The target is a bacterial Zn-ribbon domain-containing OB-fold protein.

Target sequence: MAVRFNQRYAQYFFEPVAESFEEEHWNAIKRRELVFQRCAKCETWLHPPRPMCYKCHSYDLEWVKSSGRGKIYSWVTFTREANPFYRIPYEVVLVEMDDEKGVRFISNMAEGNAEDLYIGMPVELVWVDVTKEQPLPMFRPAK

Starting minibinder sequence: GFAARVRRRLRRIFGSLPRGRVRSMADVELAVERELAADPDVDEAERRAVELIADYVAAVQLGLPYPAPRRSPGMTPEELIDRVLENLR

This is the structural model for those sequences.
């Protein structure tokens, strides 16, 4: 079941307000690139964005483009109105990223059927235009 | 049952936050890890549900554009938790 938007309710969509340490994440999204922080000192992956590495306290964080491949860690299918901009039914998924160890990324399924979802299911990044000016990184069954 | 256990853990998680407020996803994820580490008997289904719902509620409270834009002013974390639990599969 693919995520669909009810454009007459577009007023329920708000563009993100980024802190300085979050800016590149959202800038990259506007370029259709999914990026995550990695500590240059200890190589720990960080998401959501942070001003410093929580493990070694380094401020030397680099932004690394993701392949966008991952696996379903958990999901829920909304069958009742939670946000009128999102046409029901839709899925909220927590994706465990393949290459960014320890990163779990919350998003939606853009394609596929809810009844086919299972824990560990391979998924891949797909870009969905929520508004004319804001793509979002969502997921579909891999291949 | 299952939903009641998940609800109880999530109430503890969000109640443990500084001033009871969601200030970052990282604070919520740390609170989740602390809660789940305190109980070695939690099963995987319960763990996955708690992690998903905590991240969802935190994202909504922070106004992140996915998994849902914030337009539900006045919804407490408890109300959001209940909404998700009604849909959990």
């Amino acid at each position: 079941m693919a995520v669909r938007f009810n454009q007459r309710y577009a007023q329920y969509f708000f563009e993100p307000v980024a802190e300085s340490f979050e800016e590149e994440h959202w800038n990259a999204i506007k370029r259709r690139e999914l990026v995550f922080q990695r500590c240059a000192k200890c190589e720990t992956w960080l998401h959501p964005p942070r001003p410093m590495c929580y493990k070694c306290h380094s401020y030397d964080l680099e932004w690394v483009k993701s392949s966008g491949r991952g696996k379903i860690y958990s999901w829920v299918t909304f069958t009742r109105e939670a946000n009128p901009f999102y046409r029901i039914p839709y899925e909220v998924v927590l994706v465990e990223m393949d290459d960014e160890k320890g990163v779990r990324f919350i998003s939606n399924m853009a394609e596929g059927n809810a009844e086919d979802l299972y824990i560990g299911m391979p998924v891949e990044l797909v870009w969905v235009d929520v508004t004319k000016e804001q793509p979002l990184p969502m997921f579909r069954p891999a291949k | 049952g299952f939903a009641a256990r998940v609800r109880r853990r999530l109430r503890r998680i969000f109640g443990s936050l500084p001033r009871g407020r969601v200030r970052s996803m990282a604070d919520v994820e740390l609170a989740v890890e602390r809660e789940l580490a305190a109980d070695p008997d939690v099963d995987e289904a319960e763990r996955r549900a708690v992690e998903l719902i905590a991240d969802y509620v935190a994202a909504v409270q922070l106004g992140l554009p996915y998994p849902a834009p914030r337009r539900s002013p006045g919804m407490t974390p408890e109300e959001l938790i209940d909404r998700v639990l009604e849909n959990l599969r």

Every structure here is predicted, and every verdict on binding is computed from those structures rather than measured.

Might p.Ala68Pro, at a binder loop residue that only grazes target Asn83 and Tyr86, be expected to weaken binding? Yes, poorer binding is expected, and the starting sequence remains the working design. The proline rests against target Tyr86, so the contacts do not explain the loss; its rigid backbone may suit this loop poorly as it stands.

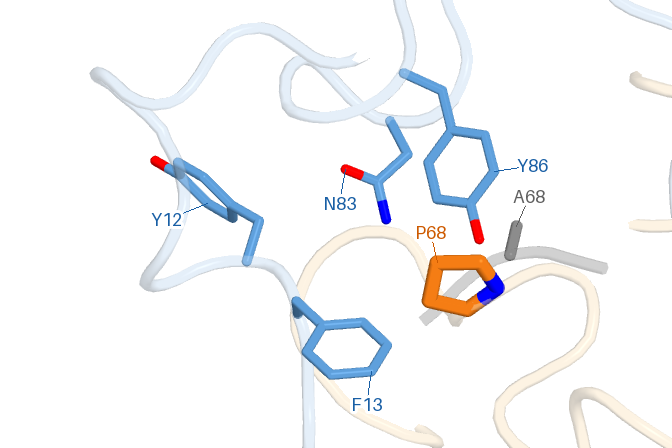
p.Ala68Pro near target Asn83 and Tyr86, with the old side chain gray, the new one orange and target residues blue. In every panel, a dashed line is a polar contact in that particular model; the discussion ignores those that don't recur across predictions.

Is p.Glu51Lys + p.Asp55Pro + p.Leu88Arg predicted to be affinity-enhancing, affinity-reducing or affinity-neutral? The binder's Glu51 hydrogen-bonds to target Tyr73 and forms a salt bridge with target Arg104, while Asp55 meets target Ile106 and Leu88 target Val76. The prediction is sharply affinity-reducing, with no reliable placement of the binder. Charge repulsion, a proline within helix 3 and a charge beside valine are all plausible causes.

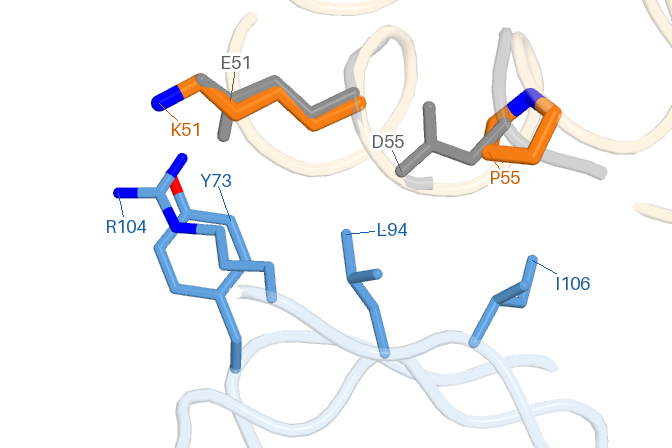
p.Glu51Lys and p.Asp55Pro laid onto the earlier pose, near target Tyr73, Arg104 and Ile106.

Is predicted binding preserved, improved or reduced following p.Ala26Glu + p.Leu52Arg + p.Leu88Val? The binder's Ala26 touches target Arg50, Leu52 lies along the target strand from Ser74 to Val76, and Leu88 also meets Val76. Predicted binding is greatly reduced, and the docking becomes uncertain. Burying arginine against a largely nonpolar strand is a likely cost, though this round does not isolate it.

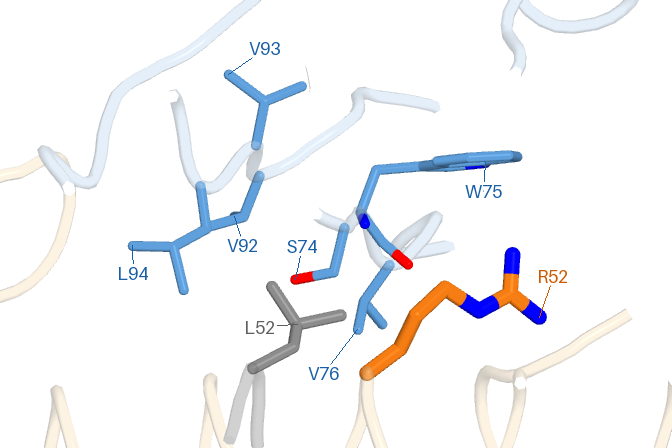
p.Leu52Arg beside target Ser74, Trp75, Val76 and Val92.

May I ask whether p.Ala68Pro + p.Arg70Pro + p.Leu88Tyr is bad news for binding? The binder's Ala68 skims target Asn83 and Tyr86, Arg70 skims target Tyr12 and Phe14, and Leu88 leans on target Val76. No, the prediction is good news, and this becomes the working design.

Pro68 lies against target Tyr86 and Tyr90, and Pro70 brushes target Ala82 and Asn83. Tyr88 keeps the Val76 contact and adds a hydrogen bond to target Ser74, though the binder's Tyr66 and Pro69 shed some contacts. Since Pro68 alone fared worse, the gain presumably needs one or both companions, perhaps through that hydrogen bond or a reshaped loop.

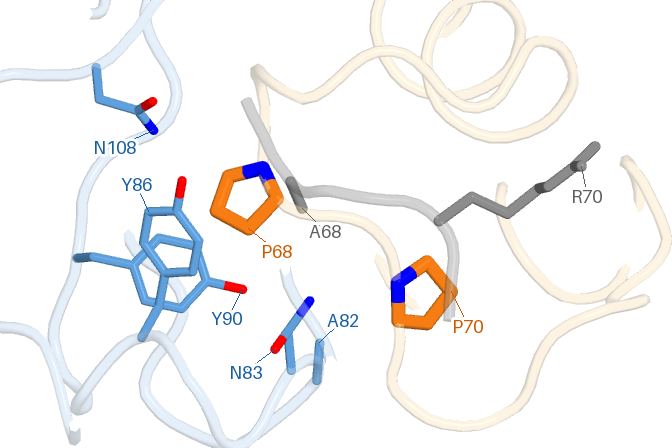
p.Ala68Pro and p.Arg70Pro near target Ala82, Asn83, Tyr86 and Tyr90.

Would p.Arg48Tyr be expected to leave the binder binding any differently? Its Arg48, in helix 3, lies against target Tyr73 and Ile119 and hydrogen-bonds to the Tyr73 backbone, while its own backbone bonds to target Ser74. Yes, it is predicted to bind far more weakly, with no dependable arrangement of the complex. A stiff ring probably cannot reproduce arginine's long reach and hydrogen-bond-donating tip.

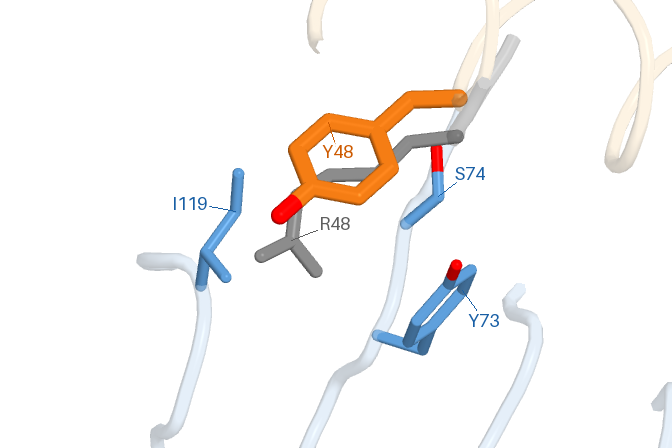
p.Arg48Tyr beside target Tyr73, Ser74 and Ile119.

Should we expect poorer binding from p.Leu64Tyr, where the binder's loop leucine just reaches target Trp26? No; predicted binding is similar, and Leu64 stays. The tyrosine hydrogen-bonds to target Glu22, and the binder's Asn87 gains a bond to the backbone of target Arg80. Such bonds may merely replace ones made with water.

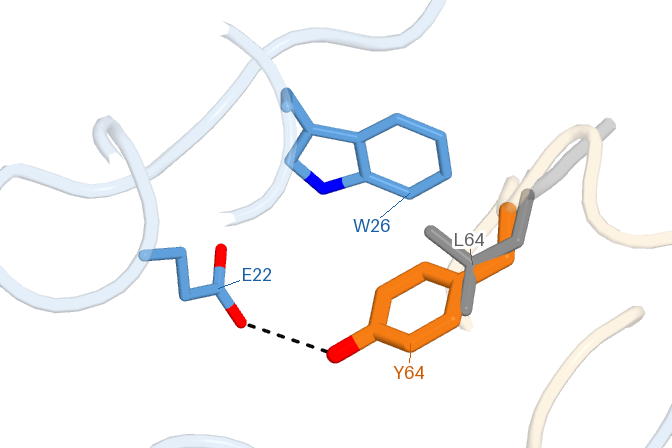
p.Leu64Tyr near target Glu22 and Trp26.

How would you categorise p.Arg48Glu, which changes the binder arginine held against target Tyr73, Ser74 and Ile119? It is strongly affinity-reducing in the prediction, and no credible binding mode emerges. Glutamate is shorter and cannot donate a hydrogen bond to a backbone carbonyl. Taken with the tyrosine result, this suggests that the site favors arginine's particular length and chemistry.

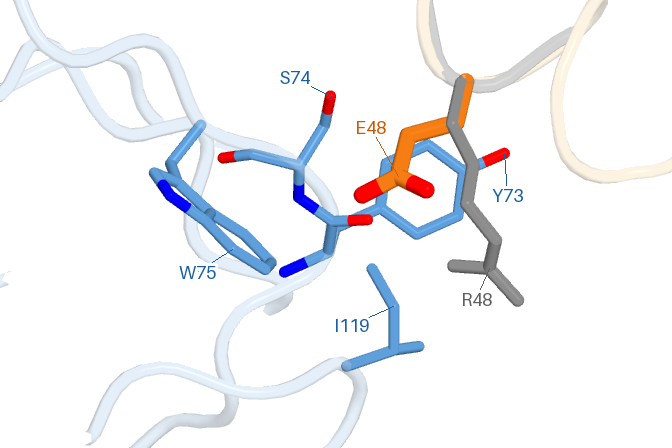
p.Arg48Glu laid onto the earlier pose, near target Tyr73, Ser74 and Ile119.

Does p.Tyr66Pro preserve, improve or reduce computed binding? The binder's Tyr66 hydrogen-bonds to target His25 and nestles among target Trp26, Phe105, Ile106 and Leu136. Predicted binding is improved, and the edit joins the working design. Pro66 touches target Ser107 and Leu136, while the binder's Asn87 loses its hydrogen bonds to target Thr79. The contacts hardly explain a gain; a run of prolines from 65 to 70 may instead hold the loop ready in its bound shape.

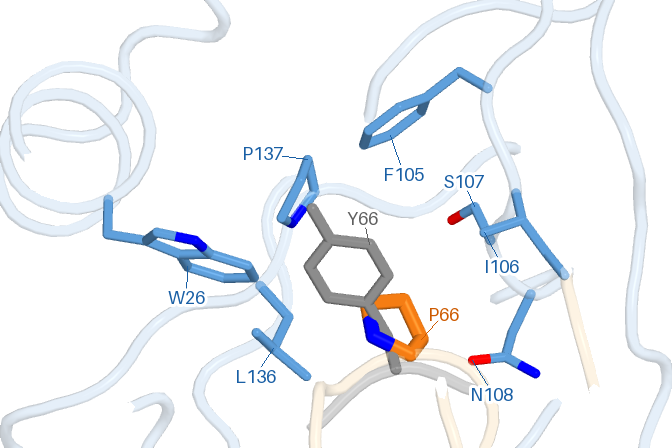
p.Tyr66Pro among target Trp26, Ile106, Ser107 and Leu136.

Would you call p.Ala45Asp + p.Tyr56Phe + p.Arg71Gly bad news? The binder's Ala45 has no lasting target contact, and Tyr56 presses on target Phe78 and Val92. Arg71 forms a salt bridge with target Glu81 and meets target Ala82, backbone to backbone as well. Yes, the prediction is very bad news, and the binder's position is unresolved. Glycine removes the salt-bridging side chain and may loosen the loop, but the other edits could share the blame.

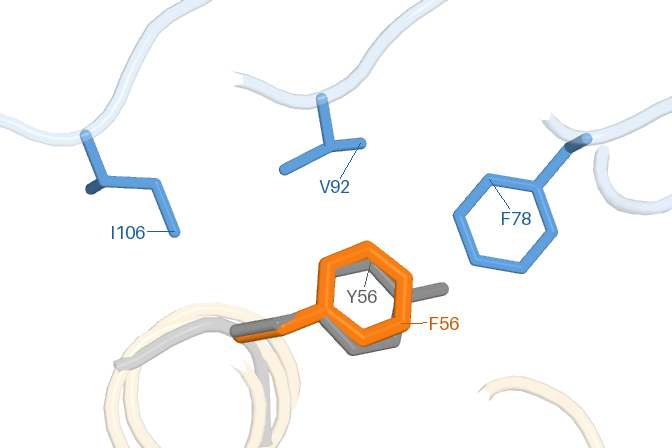
p.Tyr56Phe laid onto the earlier pose, near target Phe78, Val92 and Ile106.

Would p.Ala26Ser + p.Arg48Thr + p.Pro68Asp make any difference? The binder's Ala26 meets target Arg50, Arg48 holds target Tyr73, Ser74 and Ile119, and Pro68 sits against target Tyr86 and Tyr90. Yes, much weaker binding is predicted, without a trustworthy docking. Losing Arg48 could suffice, given the earlier single edits, and aspartate seems a poor partner for aromatic rings.

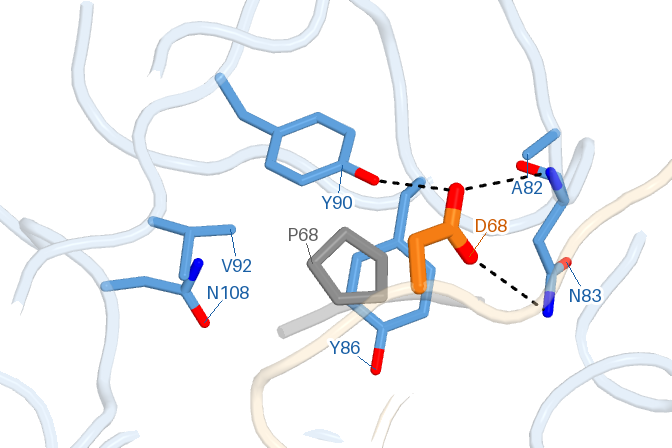
p.Pro68Asp near target Asn83, Tyr86 and Tyr90.

Might the p.Leu52His + p.Pro68Tyr + p.Tyr88His variant be predicted to bind more poorly? The binder's Leu52 now spans target Ser74 to Val76 plus Val92 and Leu94, Pro68 meets target Tyr86 and Tyr90, and Tyr88 engages target Ser74 and Val76. Yes, far poorer binding is expected, and the complex cannot be modelled with confidence. Polar histidine probably suits the greasy patch at 52 badly, although all the edits disturb existing contacts.

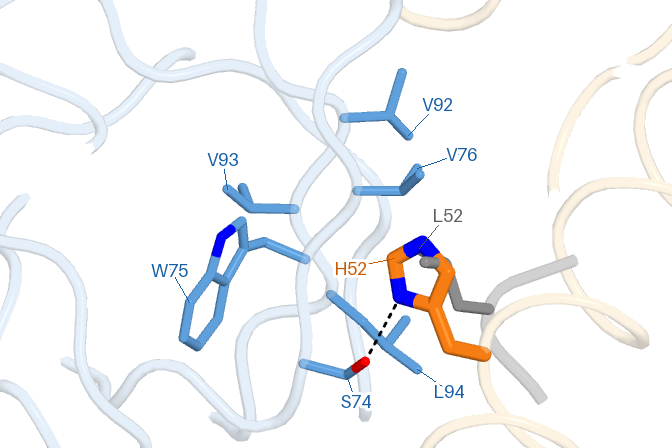
p.Leu52His beside target Trp75, Val76, Val92 and Leu94.

Which category fits p.Glu51Asn + p.Leu52Val + p.Arg83Ala: enhancing, reducing or neutral? The binder's Glu51 engages target Tyr73 and Arg104, Leu52 covers the strand patch around target Val76 and Val92, and Arg83 grazes target Phe78 and Ala82. It is predicted to be affinity-reducing.

Asn51 trades the salt bridge for a hydrogen bond to Arg104 and no longer bonds to Tyr73, Val52 falls short of Val92, and Ala83 makes no lasting contact. The binder's Tyr88 also loses its bond to target Ser74, though Asn87 regains one to target Thr79. Shorter side chains seem to loosen the fit.

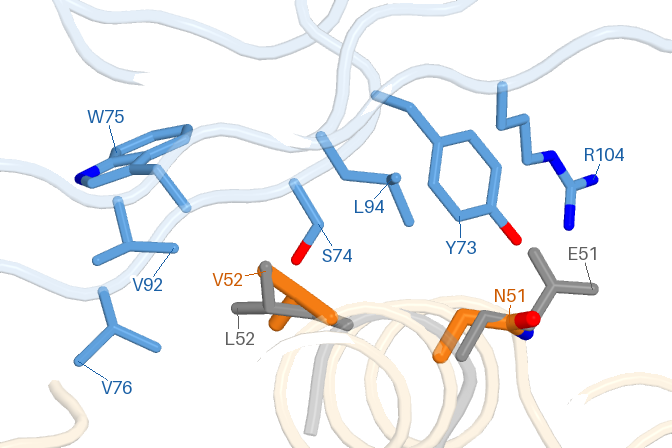
p.Leu52Val and p.Glu51Asn near target Tyr73, Val76, Val92 and Arg104.

Is modelled binding preserved, improved or reduced after p.Ala3Arg + p.Glu29Asp + p.Pro67Leu? The binder's Ala3 makes no steady contact, Glu29 touches target Pro48, and Pro67 rests on target Val92 and Ile106. Binding is predicted to be improved, and all three edits enter the working design. Asp29 keeps Pro48 and adds a salt bridge with target Arg50. Arg3 stays out of contact, and Leu67 only skims target Tyr86, Val92 and Asn108. The salt bridge is an appealing explanation, but no variant isolates it.

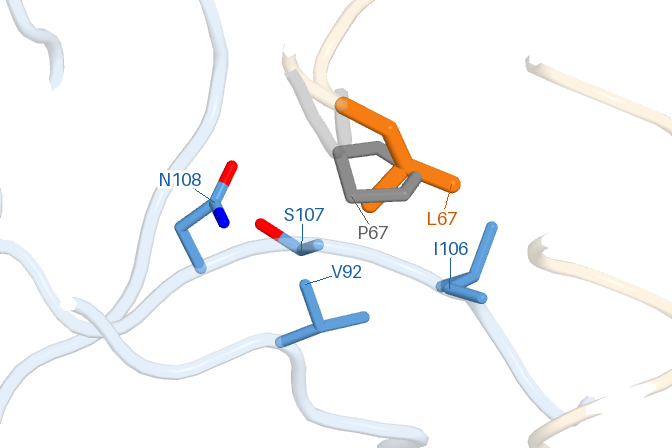
p.Pro67Leu near target Val92, Ile106 and Asn108.

And is p.Ala26Leu + p.Leu52Tyr + p.Pro70Glu bad news, do you think? The binder's Ala26 lightly touches target Pro48 to Arg50, Leu52 fills the patch formed by target Ser74 to Val76 and Val92 to Leu94, and Pro70 has no steady partner. Yes, predicted binding falls steeply.

Tyr52 hydrogen-bonds to the backbone of target Val92, Glu70 bonds to target Tyr90, and Leu26 grazes target Arg50. However, the binder shifts, breaking contacts between its Asp29, Arg48 and Asp55 and the target's Pro48, Ser74 and Ile106, respectively. Extra bulk may displace it at a cost the new bonds cannot repay.

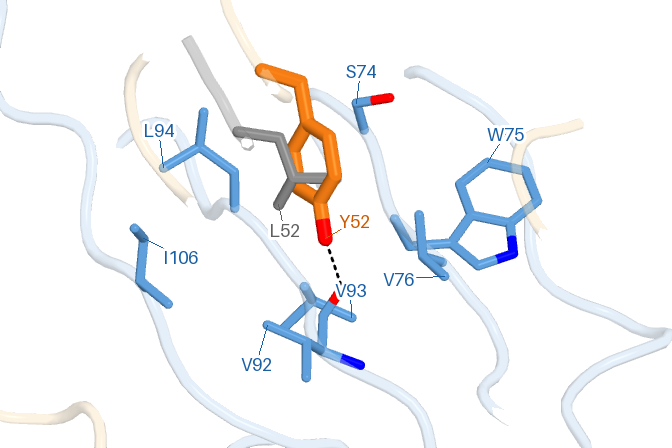
p.Leu52Tyr among target Val76, Val92, Leu94 and Ile106.

Would the binder behave any differently with p.Ala49His + p.Pro68Ile + p.Arg83Gln? Its Ala49 brushes target Ser74, Pro68 lies on target Tyr86 and Tyr90, and Arg83 brushes target Phe78. Yes, it is expected to bind much more weakly. Ile68 keeps both tyrosines, while His49 grazes target Ser74 and Val76 and Gln83 grazes target Ala82. The binder's Val84 loses Val76 and its Tyr88 loses the Ser74 bond. Histidine may crowd that corner, or the loop may miss proline's stiffness.

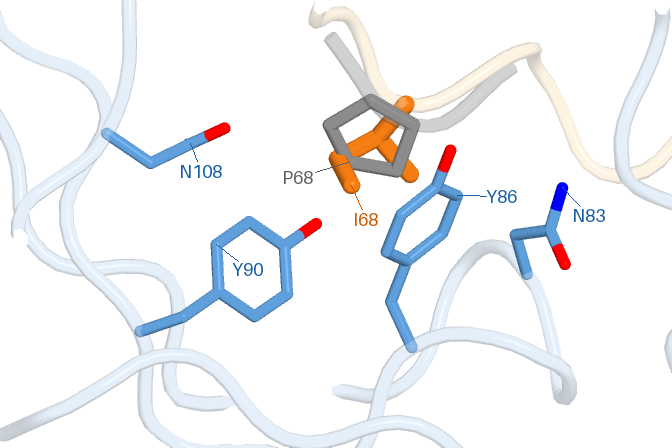
p.Pro68Ile near target Asn83, Tyr86 and Tyr90.

Might p.Leu64Ser, at the binder leucine now seated against target Trp26, be expected to bind more poorly? Yes, much poorer binding is expected. Serine scarcely reaches the tryptophan. Because tyrosine was tolerated here in an earlier working design, the likely need is a large side chain with ample nonpolar surface.

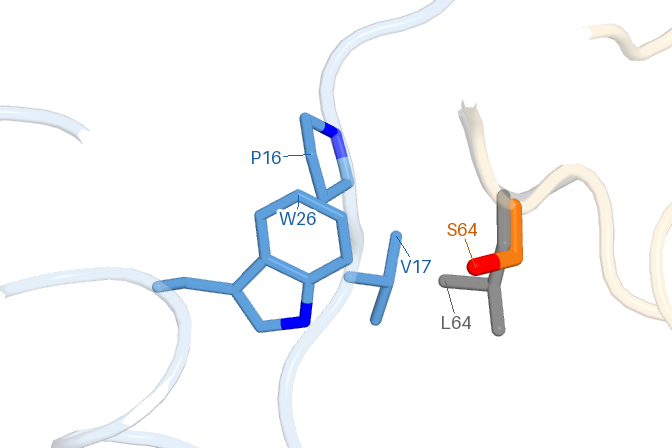
p.Leu64Ser near target Pro16, Val17 and Trp26.

Where does p.Arg47Trp + p.Leu52Ile + p.Pro66Ser belong: enhancing, reducing or neutral? The binder's Arg47 skims target Tyr73, Leu52 covers the patch around target Val76 and Val92, and Pro66 rests on target Ile106 and Ser107. The prediction is affinity-reducing. Ile52 keeps all of leucine's partners, but Trp47 only grazes target Tyr73 and Arg104, and Ser66 only target Asn108 and Leu136. The binder's Glu51 also trades its packing with target Tyr73 for target Leu94. A floppier loop is one plausible cause among these changes.

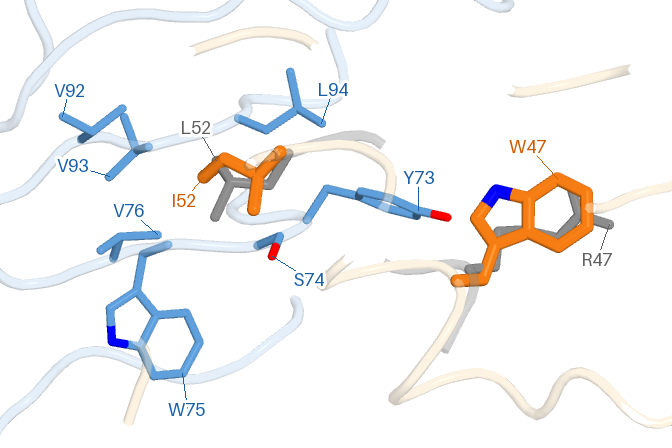
p.Leu52Ile and p.Arg47Trp near target Tyr73, Val76, Val92 and Leu94.

Is computed binding preserved, improved or reduced by p.Arg83Leu, where the binder's arginine in helix 4 just touches target Phe78? Predicted binding is preserved, and Arg83 stays. Leucine settles against Phe78, while the binder's Leu52 loses target Val93. These changes may cancel, or the position may simply matter little.

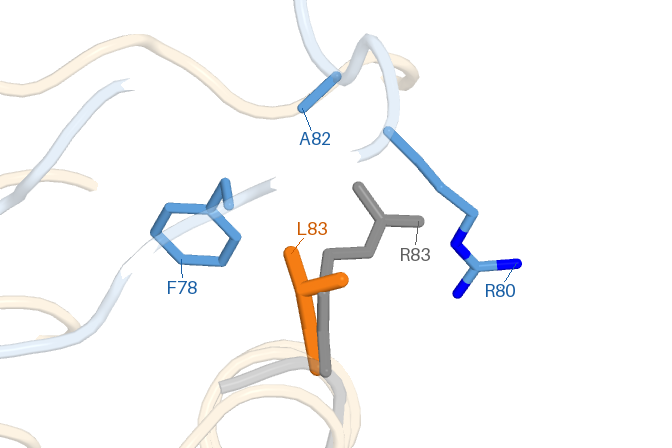
p.Arg83Leu near target Phe78, Arg80 and Ala82.

Might I ask whether p.Tyr88Glu is bad news, given that the binder's Tyr88 hydrogen-bonds to target Ser74 and leans on target Val76? Yes, the prediction is very bad news. Glutamate loses the bond and hardly meets Val76. The binder's Leu52 also loses target Val93 and Leu94, although Asn87 gains a bond to the backbone of target Thr79. The tyrosine ring probably helps seat the binder across these strands, which a charged side chain does poorly.

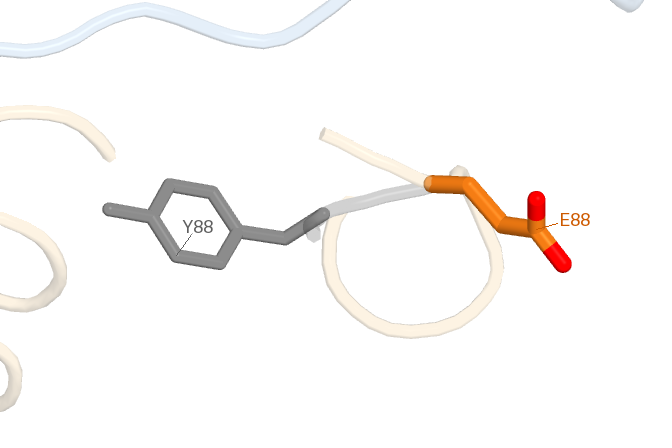
p.Tyr88Glu with the old binder laid onto the new pose, where no target residue is close enough to be drawn.

The best design overall carries p.Ala3Arg + p.Glu29Asp + p.Tyr66Pro + p.Pro67Leu + p.Ala68Pro + p.Arg70Pro + p.Leu88Tyr. It is predicted to bind far better than the start, through a confidently modelled interface.

Its sequence: GFRARVRRRLRRIFGSLPRGRVRSMADVDLAVERELAADPDVDEAERRAVELIADYVAAVQLGLPPLPPPRSPGMTPEELIDRVLENYR

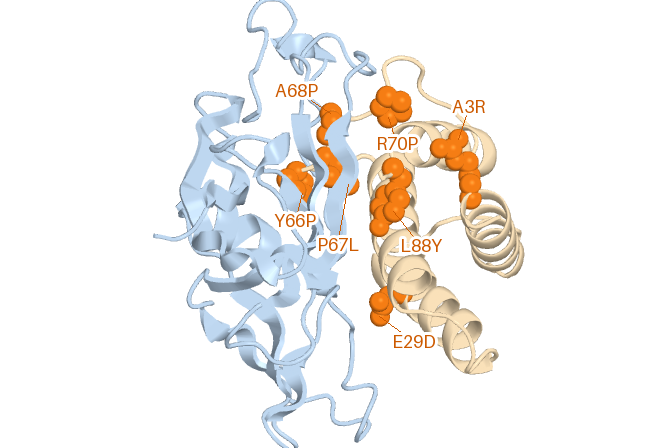
The whole final complex, with the target pale blue, the binder pale orange and side chains that differ from the start as orange spheres.

What, then, does this target want? On binder helix 3, the predictions favor arginine at 48 for target Tyr73 and Ile119, glutamate at 51 for target Arg104, and a leucine-sized nonpolar residue at 52 for the strands bearing target Val76 and Val92. The case for Arg48 rests on single edits, whereas 51 and 52 changed only in combinations. The binder's Tyr56 covers target Phe78 and Val92, its Tyr88 offers target Val76 a ring and Ser74 a hydroxyl, and its Asp29 pairs with target Arg50.

In the binder's loop, the predictions favor a large hydrophobic residue at 64 by target Trp26 and proline at 66 by target Ile106 and Ser107. Proline at 68 meets target Tyr86 and Tyr90, but was favored only in company with other edits. The predictions argue against replacing Arg48, against serine at 64 or glutamate at 88, and more tentatively against charge, polarity or extra bulk at 52. They also show that a new hydrogen bond is no assurance of a better design, especially when established contacts are lost in making it.